Q: The target is the Ribonuclease P protein component from an Actinomycetota bacterium: MLPRACRLASGQSIQRVVRRGKRVPVGSLVVHVSVGTDLQPARAALIVSRKVGGSVVRHRVQRRLRHLLRPRLGLLGPGIEIVVRAQPSAAEASSVELGRDLDRALAKAGF

The starting binder is: MSRREAERAIRELARKLRAGNFSSDVAWRIAQLLSRLRAEGMDEPYRELLSYKERFRRRRRRRQ

This is the structural model for those sequences.
């Protein structure tokens, strides 16, 4: 679970990042990155659609991605907002593969 | 990156902010530099750049 201070909490904020952010598809993930004007710590939201699988599978993918995101958000500067969307193939990806995809996506976004 | 390179990049971004350039491009460059400075442990340049961002953010709020 992401700490409250690191969570994009509103649907409006999530939609803004998806709509206006840089879209970086890598492996089992599509990562949207946006930079705001405020000084809030880097924040993220996770989107795991029903196409990924049933409830148990989706919760497993969400948990893995939260654990992977948490330390990486701590290394990012303030104002960065991230939405991580899990593709259906994320259901079969290992935590190592998901972490690699996340790092590649951040690197492509310039981080 | 060297300390001198960091100082030069900060000065360039500060000039753009002073000139009123609050574009998304400048915002992206600032975020990238802040992240790099944090990753390399360059605390003083990090705080300096953050202070510029905060000062110019407050100016925009007053104008609006």
């Amino acid at each position: 679970m992401l700490p409250r201070a690191c969570r994009l909490a509103s649907g409006q904020s999530i939609q803004r990042v998806v709509r206006r952010g840089k879209r970086v598809p890598v492996g089992s993930l599509v990562v949207h990155v946006s930079v705001g004007t405020d000084l809030q710590p880097a924040r993220a939201a996770l989107i795991v659609s029903r196409k990924v699988g049933g409830s148990v599978v989706r919760h497993r993918v969400q948990r893995r991605l939260r654990h992977l995101l948490r330390p990486r958000l701590g290394l990012l500067g303030p104002g960065i907002e991230i939405v991580v969307r899990a593709q259906p193939s994320a259901a079969e990806a290992s935590s190592v593969e998901l972490g690699r995809d996340l790092d590649r996506a951040l690197a492509k976004a310039g981080f | 990156m060297s300390r001198r390179e960091a100082e030069r990049a900060i000065r360039e971004l500060a000039r753009k902010l002073r000139a009123g350039n609050f574009s998304s491009d400048v915002a992206w460059r600032i975020a990238q530099l802040l992240s790099r400075l944090r990753a390399e442990g360059m605390d003083e340049p990090y705080r300096e750049l953050l202070s510029y961002k905060e000062r110019f953010r407050r100016r925009r709020r007053r104008r609006q």

A: Every structure and every change in binding described here is a prediction, with no measurement behind it.

Q: What does A31S+R60E do in the first trial?

A: It scores below the starting design, which remains the baseline. The edits add a hydroxyl in the binder's second helix and reverse a charge in its third. Neither design has a reliable predicted position on the target, so contacts cannot explain the drop.

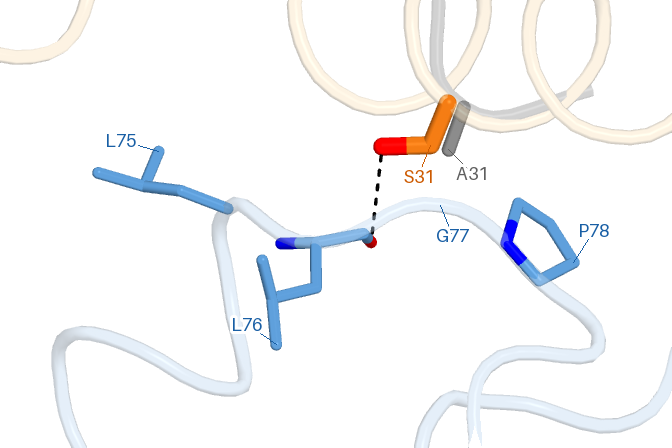
A31S near target L75, L76, G77 and P78, with the old binder overlaid on the new pose, the old side chain gray, the new one orange and target residues blue. Here and below, any dashes link polar atoms that lie close in one sampled model; the description keeps to bonds found in a majority of the models.

Q: How does L34V+R57E fare?

A: This pair also falls below the baseline. It shortens a hydrophobic side chain in the second helix and turns a positive charge negative in the third. The binder's placement is still uncertain, and either edit could be responsible.

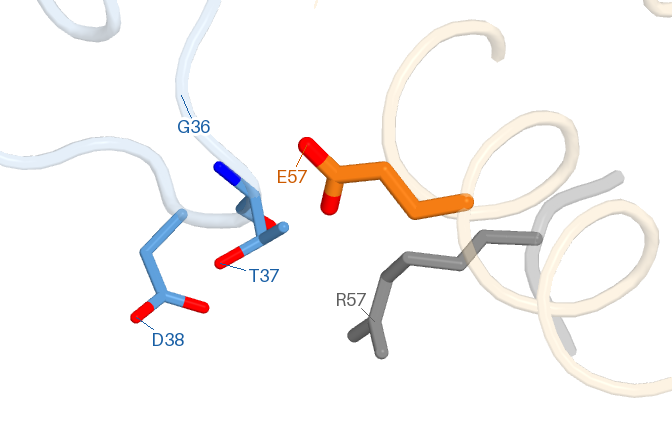
R57E near target G36, T37 and D38, with the old binder overlaid on the new pose.

Q: What about A31L by itself?

A: It scores below the baseline. Leucine offers more hydrophobic surface than alanine but also needs more room. Without a trustworthy model of the complex, it is unclear what that bulk would meet.

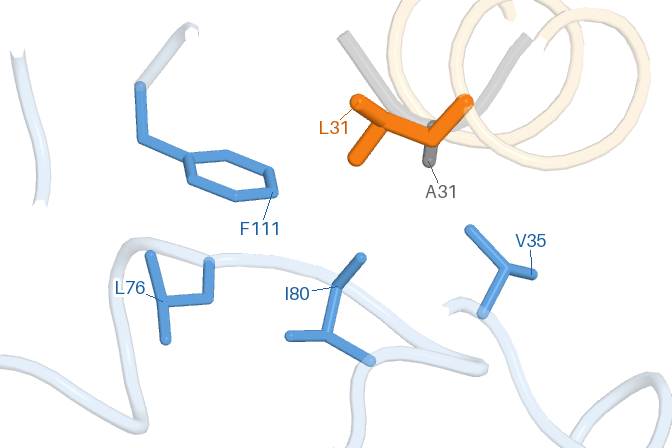
A31L with target V35, L76, I80 and F111.

Q: And A31M+R38V?

A: The result is below the baseline, so the starting design stays. Both edits make the second helix more hydrophobic, one by adding a long, flexible side chain and the other by removing a charge. No definite binding arrangement emerges, and their effects cannot be separated.

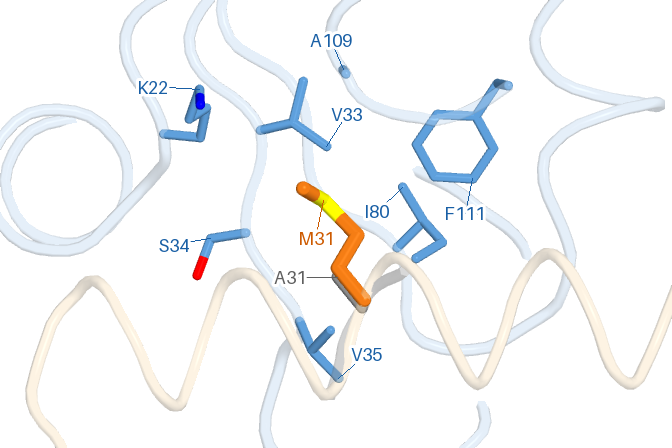
A31M near target K22, V33, S34, V35, I80, A109 and F111, with the old binder overlaid on the new pose.

Q: What happens with W28F+S35T?

A: It scores above the baseline and takes its place. The binder now has a well-defined predicted position, with its second helix lying against the target. Binder F28 rests on the target strand at V33, S34 and V35, and on target F111. Binder T35 sits against target L76 and hydrogen-bonds to the backbone of G77.

Phenylalanine may fit this largely hydrophobic patch more easily than the bigger tryptophan. Threonine keeps serine's hydroxyl and adds a methyl group, which suits a spot offering both a backbone partner and a leucine. Both edits are carried forward, though neither can take the credit alone.

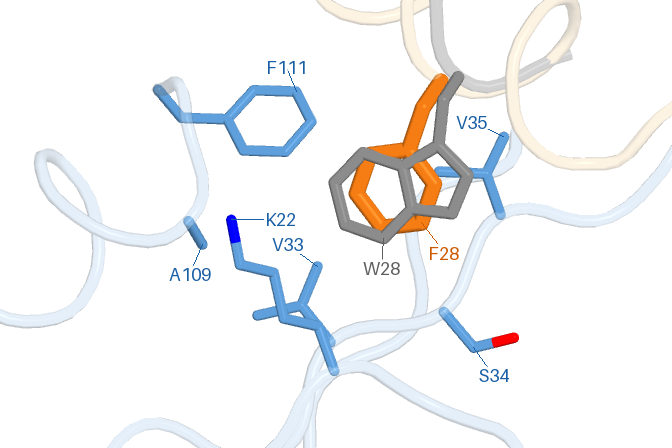
W28F with target K22, V33, S34, V35, A109 and F111.

Q: Where does L50Q land?

A: Far below the baseline. Binder L50, in the third helix, only grazes target L39 and P78, yet with glutamine there the complex is no longer reliably modelled. So light a contact hardly explains so large a loss. The position may need a nonpolar side chain, either to face those residues or to support the binder's own fold.

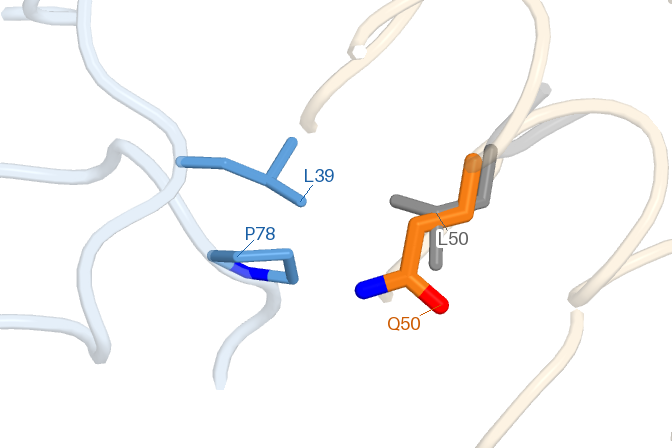
L50Q with target L39 and P78.

Q: What does A39Q bring?

A: A design that scores above the baseline and replaces it. Binder A39, in the second helix, has no consistent contact with the target, whereas glutamine reaches the backbone of target L75 and forms a hydrogen bond. Elsewhere, binder K53 loses its hydrogen bond to the backbone of target P78, and binder R57 loses its packing against target T37. The new bond plausibly outweighs those losses.

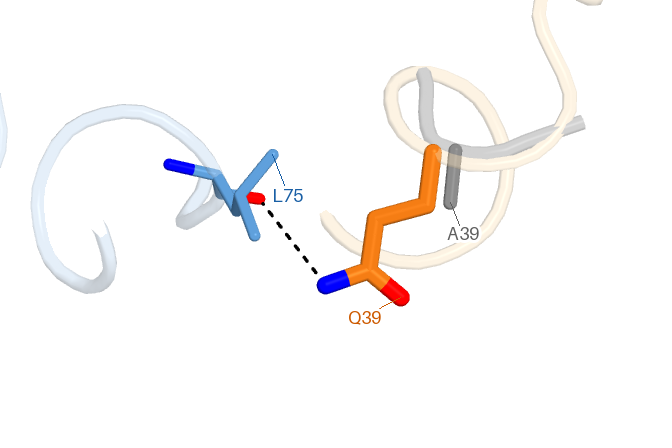
A39Q with target L75.

Q: How about Q32F+R61Y?

A: It scores far below the baseline. Binder Q32 lies against target G110 and F111 and hydrogen-bonds to the G110 backbone, while binder R61 just brushes target T37. With the two aromatic replacements, the binder has no dependable placement. Phenylalanine's side chain cannot make glutamine's hydrogen bond, which makes it the likelier cause, but the edits are not tested apart.

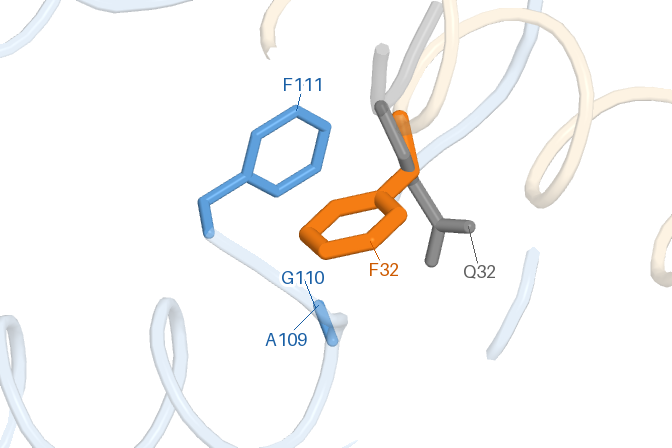
Q32F with target A109, G110 and F111.

Q: What is the effect of I30V?

A: It scores level with the baseline, and I30 is kept. Although this position is in the binder's second helix, neither isoleucine nor valine makes a lasting contact with the target. Trimming one carbon away from the interface seems to matter little.

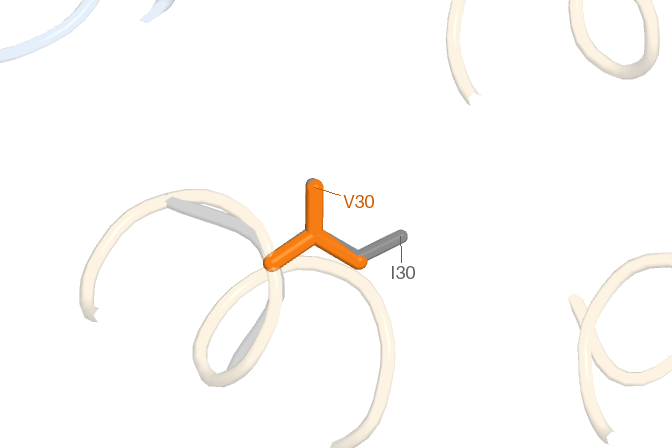
I30V, with no target residue close enough to be drawn.

Q: And A31V+T35L?

A: That pair drops far below the baseline. Binder A31 nestles against target V35, I80 and F111. One helical turn along, binder T35 touches target L76 and F111 and bonds to the G77 backbone. The variant has no convincing bound arrangement. Valine may crowd a space that fits only a methyl group, and leucine adds bulk while giving up the hydroxyl. Either change, or both, could unseat the helix.

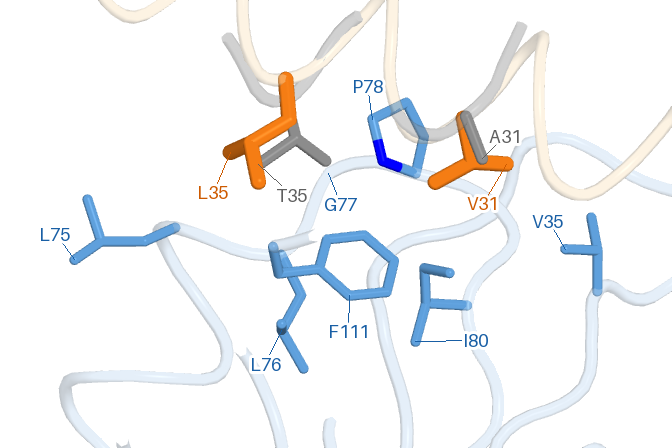
A31V+T35L with target V35, L75, L76, G77, P78, I80 and F111.

Q: How does Q39T compare?

A: It scores below the baseline, so Q39 stays. Threonine still touches target L75 but lacks glutamine's hydrogen bond to its backbone. Binder K53 regains its bond to the backbone of target P78, evidently without making up the difference. Taken with the alanine result, this suggests that position 39 needs a polar group on a side chain long enough to reach.

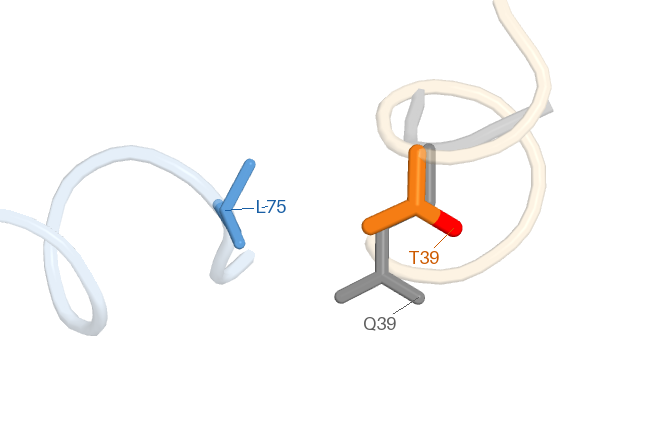
Q39T with target L75.

Q: What comes of R60E+R61Q?

A: It scores about even with the baseline and is not adopted. Both arginines, near the end of the binder's third helix, only skim target T37, and their replacements make no regular contact. Binder A27 settles against target V35, while binder Q32 loses its hydrogen bond to target G110. Those shifts may offset each other, and the two arginines appear to contribute little to predicted binding.

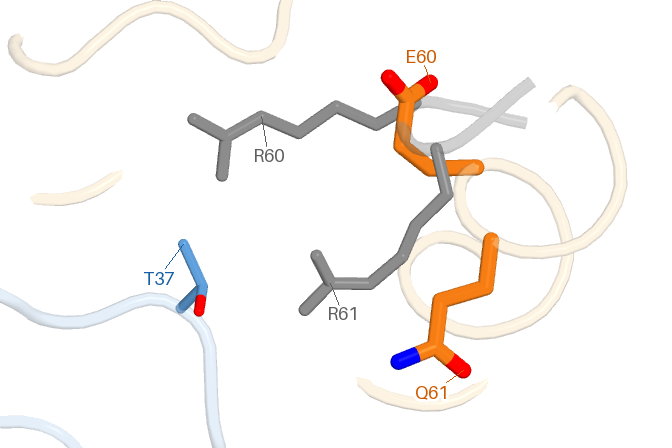
R60E+R61Q with target T37.

Q: What about R38K?

A: Lysine scores above the baseline, and this design becomes the new one. Binder R38 hydrogen-bonds to the backbone of target L76, while K38 bonds to the backbones of both G74 and L76. The charge is unchanged, so geometry is the likely reason. Lysine's compact amino group may fit between the backbone carbonyls at the end of this short target helix better than arginine's broad, flat tip.

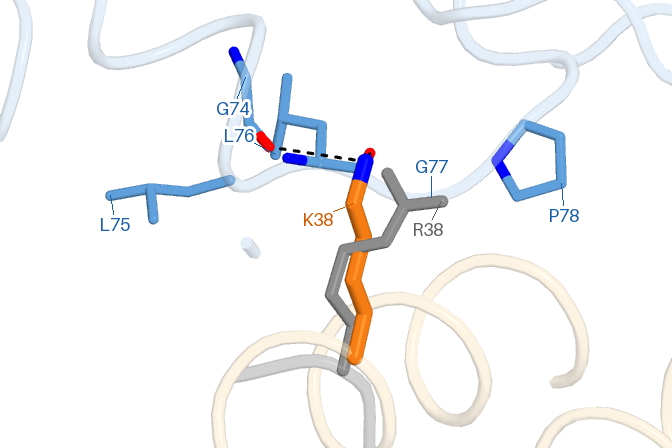
R38K with target G74, L75, L76, G77 and P78.

Q: How does A31F do?

A: It scores far below the baseline. Alanine's close fit against target V35, I80 and F111 gives way to a complex that cannot be modelled with confidence. This single edit pins the loss on position 31. The surroundings are hydrophobic, but they probably leave no room for a ring, an inference that also fits the earlier decline with leucine.

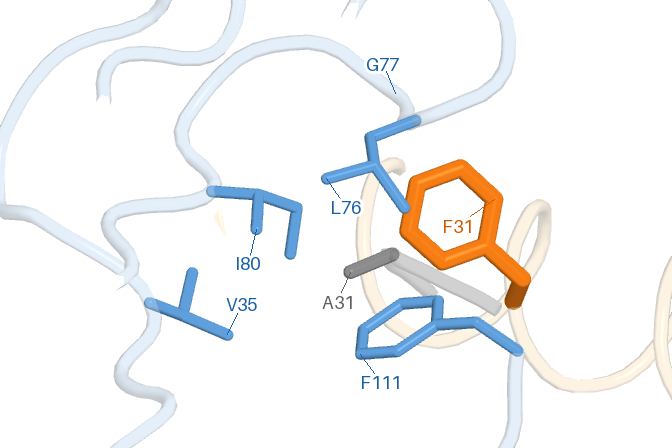
A31F with target V35, L76, G77, I80 and F111.

Q: And A31V+T35M?

A: The pair finishes far below the baseline, with the binder's position again unresolved. Methionine is more flexible than leucine, but it likewise lacks the hydroxyl that binder T35 offers to the backbone of target G77. Both trials that replace T35 also put valine into the tight space at 31, so they cannot show how much the threonine matters by itself.

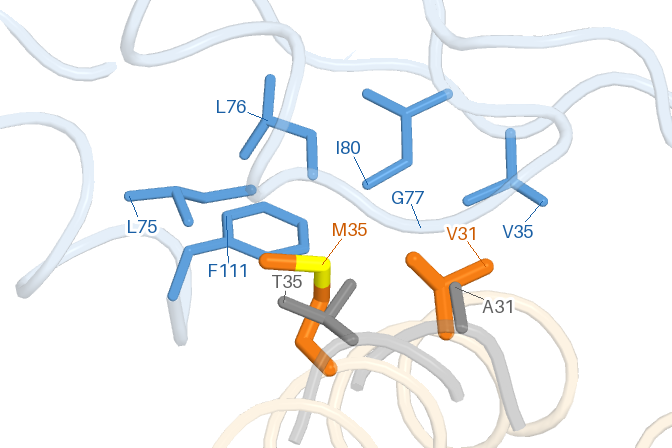
A31V+T35M with target V35, L75, L76, G77, I80 and F111.

Q: What does A27L+A31M give?

A: It comes in far below the baseline. Binder A27 makes only glancing contact with target V35, while binder A31 is enclosed by target V35, I80 and F111. With both enlarged, no clear binding arrangement remains. The other results at 31 cast suspicion on methionine, though this trial alone cannot clear the leucine.

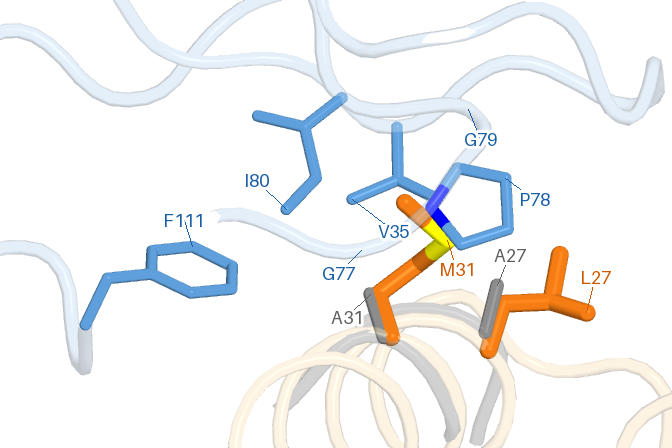
A27L+A31M near target V35, G77, P78, G79, I80 and F111, with the variant overlaid on the earlier design's pose.

Q: What about A27L+L50V?

A: It scores above the baseline, and both edits are kept. Where alanine hardly reaches target V35, binder L27 lies against both V35 and T37. Binder V50 rests on target L39, in place of leucine's faint contacts with L39 and P78. Binder F28 also recovers contact with target S34, and binder K53 gains contact with target T37 and a hydrogen bond to the G36 backbone.

Leucine may fill spare room at 27, while the shorter valine may let the third helix sit closer to the target's loop. Their separate shares are unknown. Since L27 is tolerated here, methionine at 31 looks more likely to explain the previous trial.

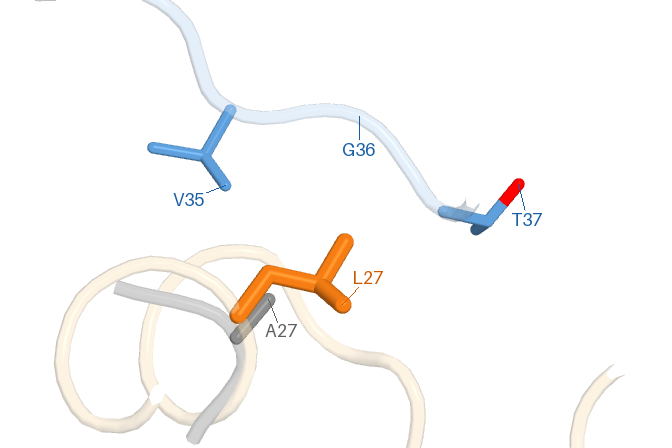
A27L with target V35, G36 and T37.

Q: Which design is best overall?

A: The one combining A27L, W28F, S35T, R38K, A39Q and L50V. It scores far above the start and has a confidently predicted interface. Its sequence is: MSRREAERAIRELARKLRAGNFSSDVLFRIAQLLTRLKQEGMDEPYRELVSYKERFRRRRRRRQ

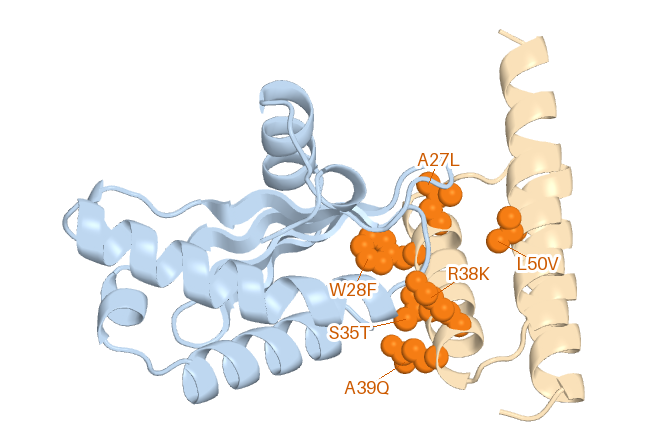
The whole final complex, with the target pale blue, the binder pale orange and the side chains that differ from the start shown as orange spheres.

Q: What does this target want from a binder?

A: The predictions favor a helix that lays hydrophobic side chains of the right size across target V33, V35, I80 and F111. In this binder that means leucine at 27, phenylalanine at 28 and a small alanine at 31, with L34 resting on target P78.

Beside that patch, they favor polar side chains that reach the target's backbone. Binder Q32 bonds to target G110, T35 to G77, K38 to G74 and L76, and Q39 to L75. Single edits give the clearest support to lysine at 38 and glutamine at 39.

The binder's third helix adds support along the target's loops. Binder Y46 meets target P78, V50 and E54 meet L39, and R57 meets T37. Binder K53 lies along T37 and L39 and bonds to the backbones of G36 and D38. Modest changes at binder positions 30, 60 and 61 make little difference.

The predictions argue against extra bulk at 31, polar glutamine at 50 and a short side chain at 39. Hydrophobic replacements for Q32 or T35 also look risky, although that evidence comes only from paired edits.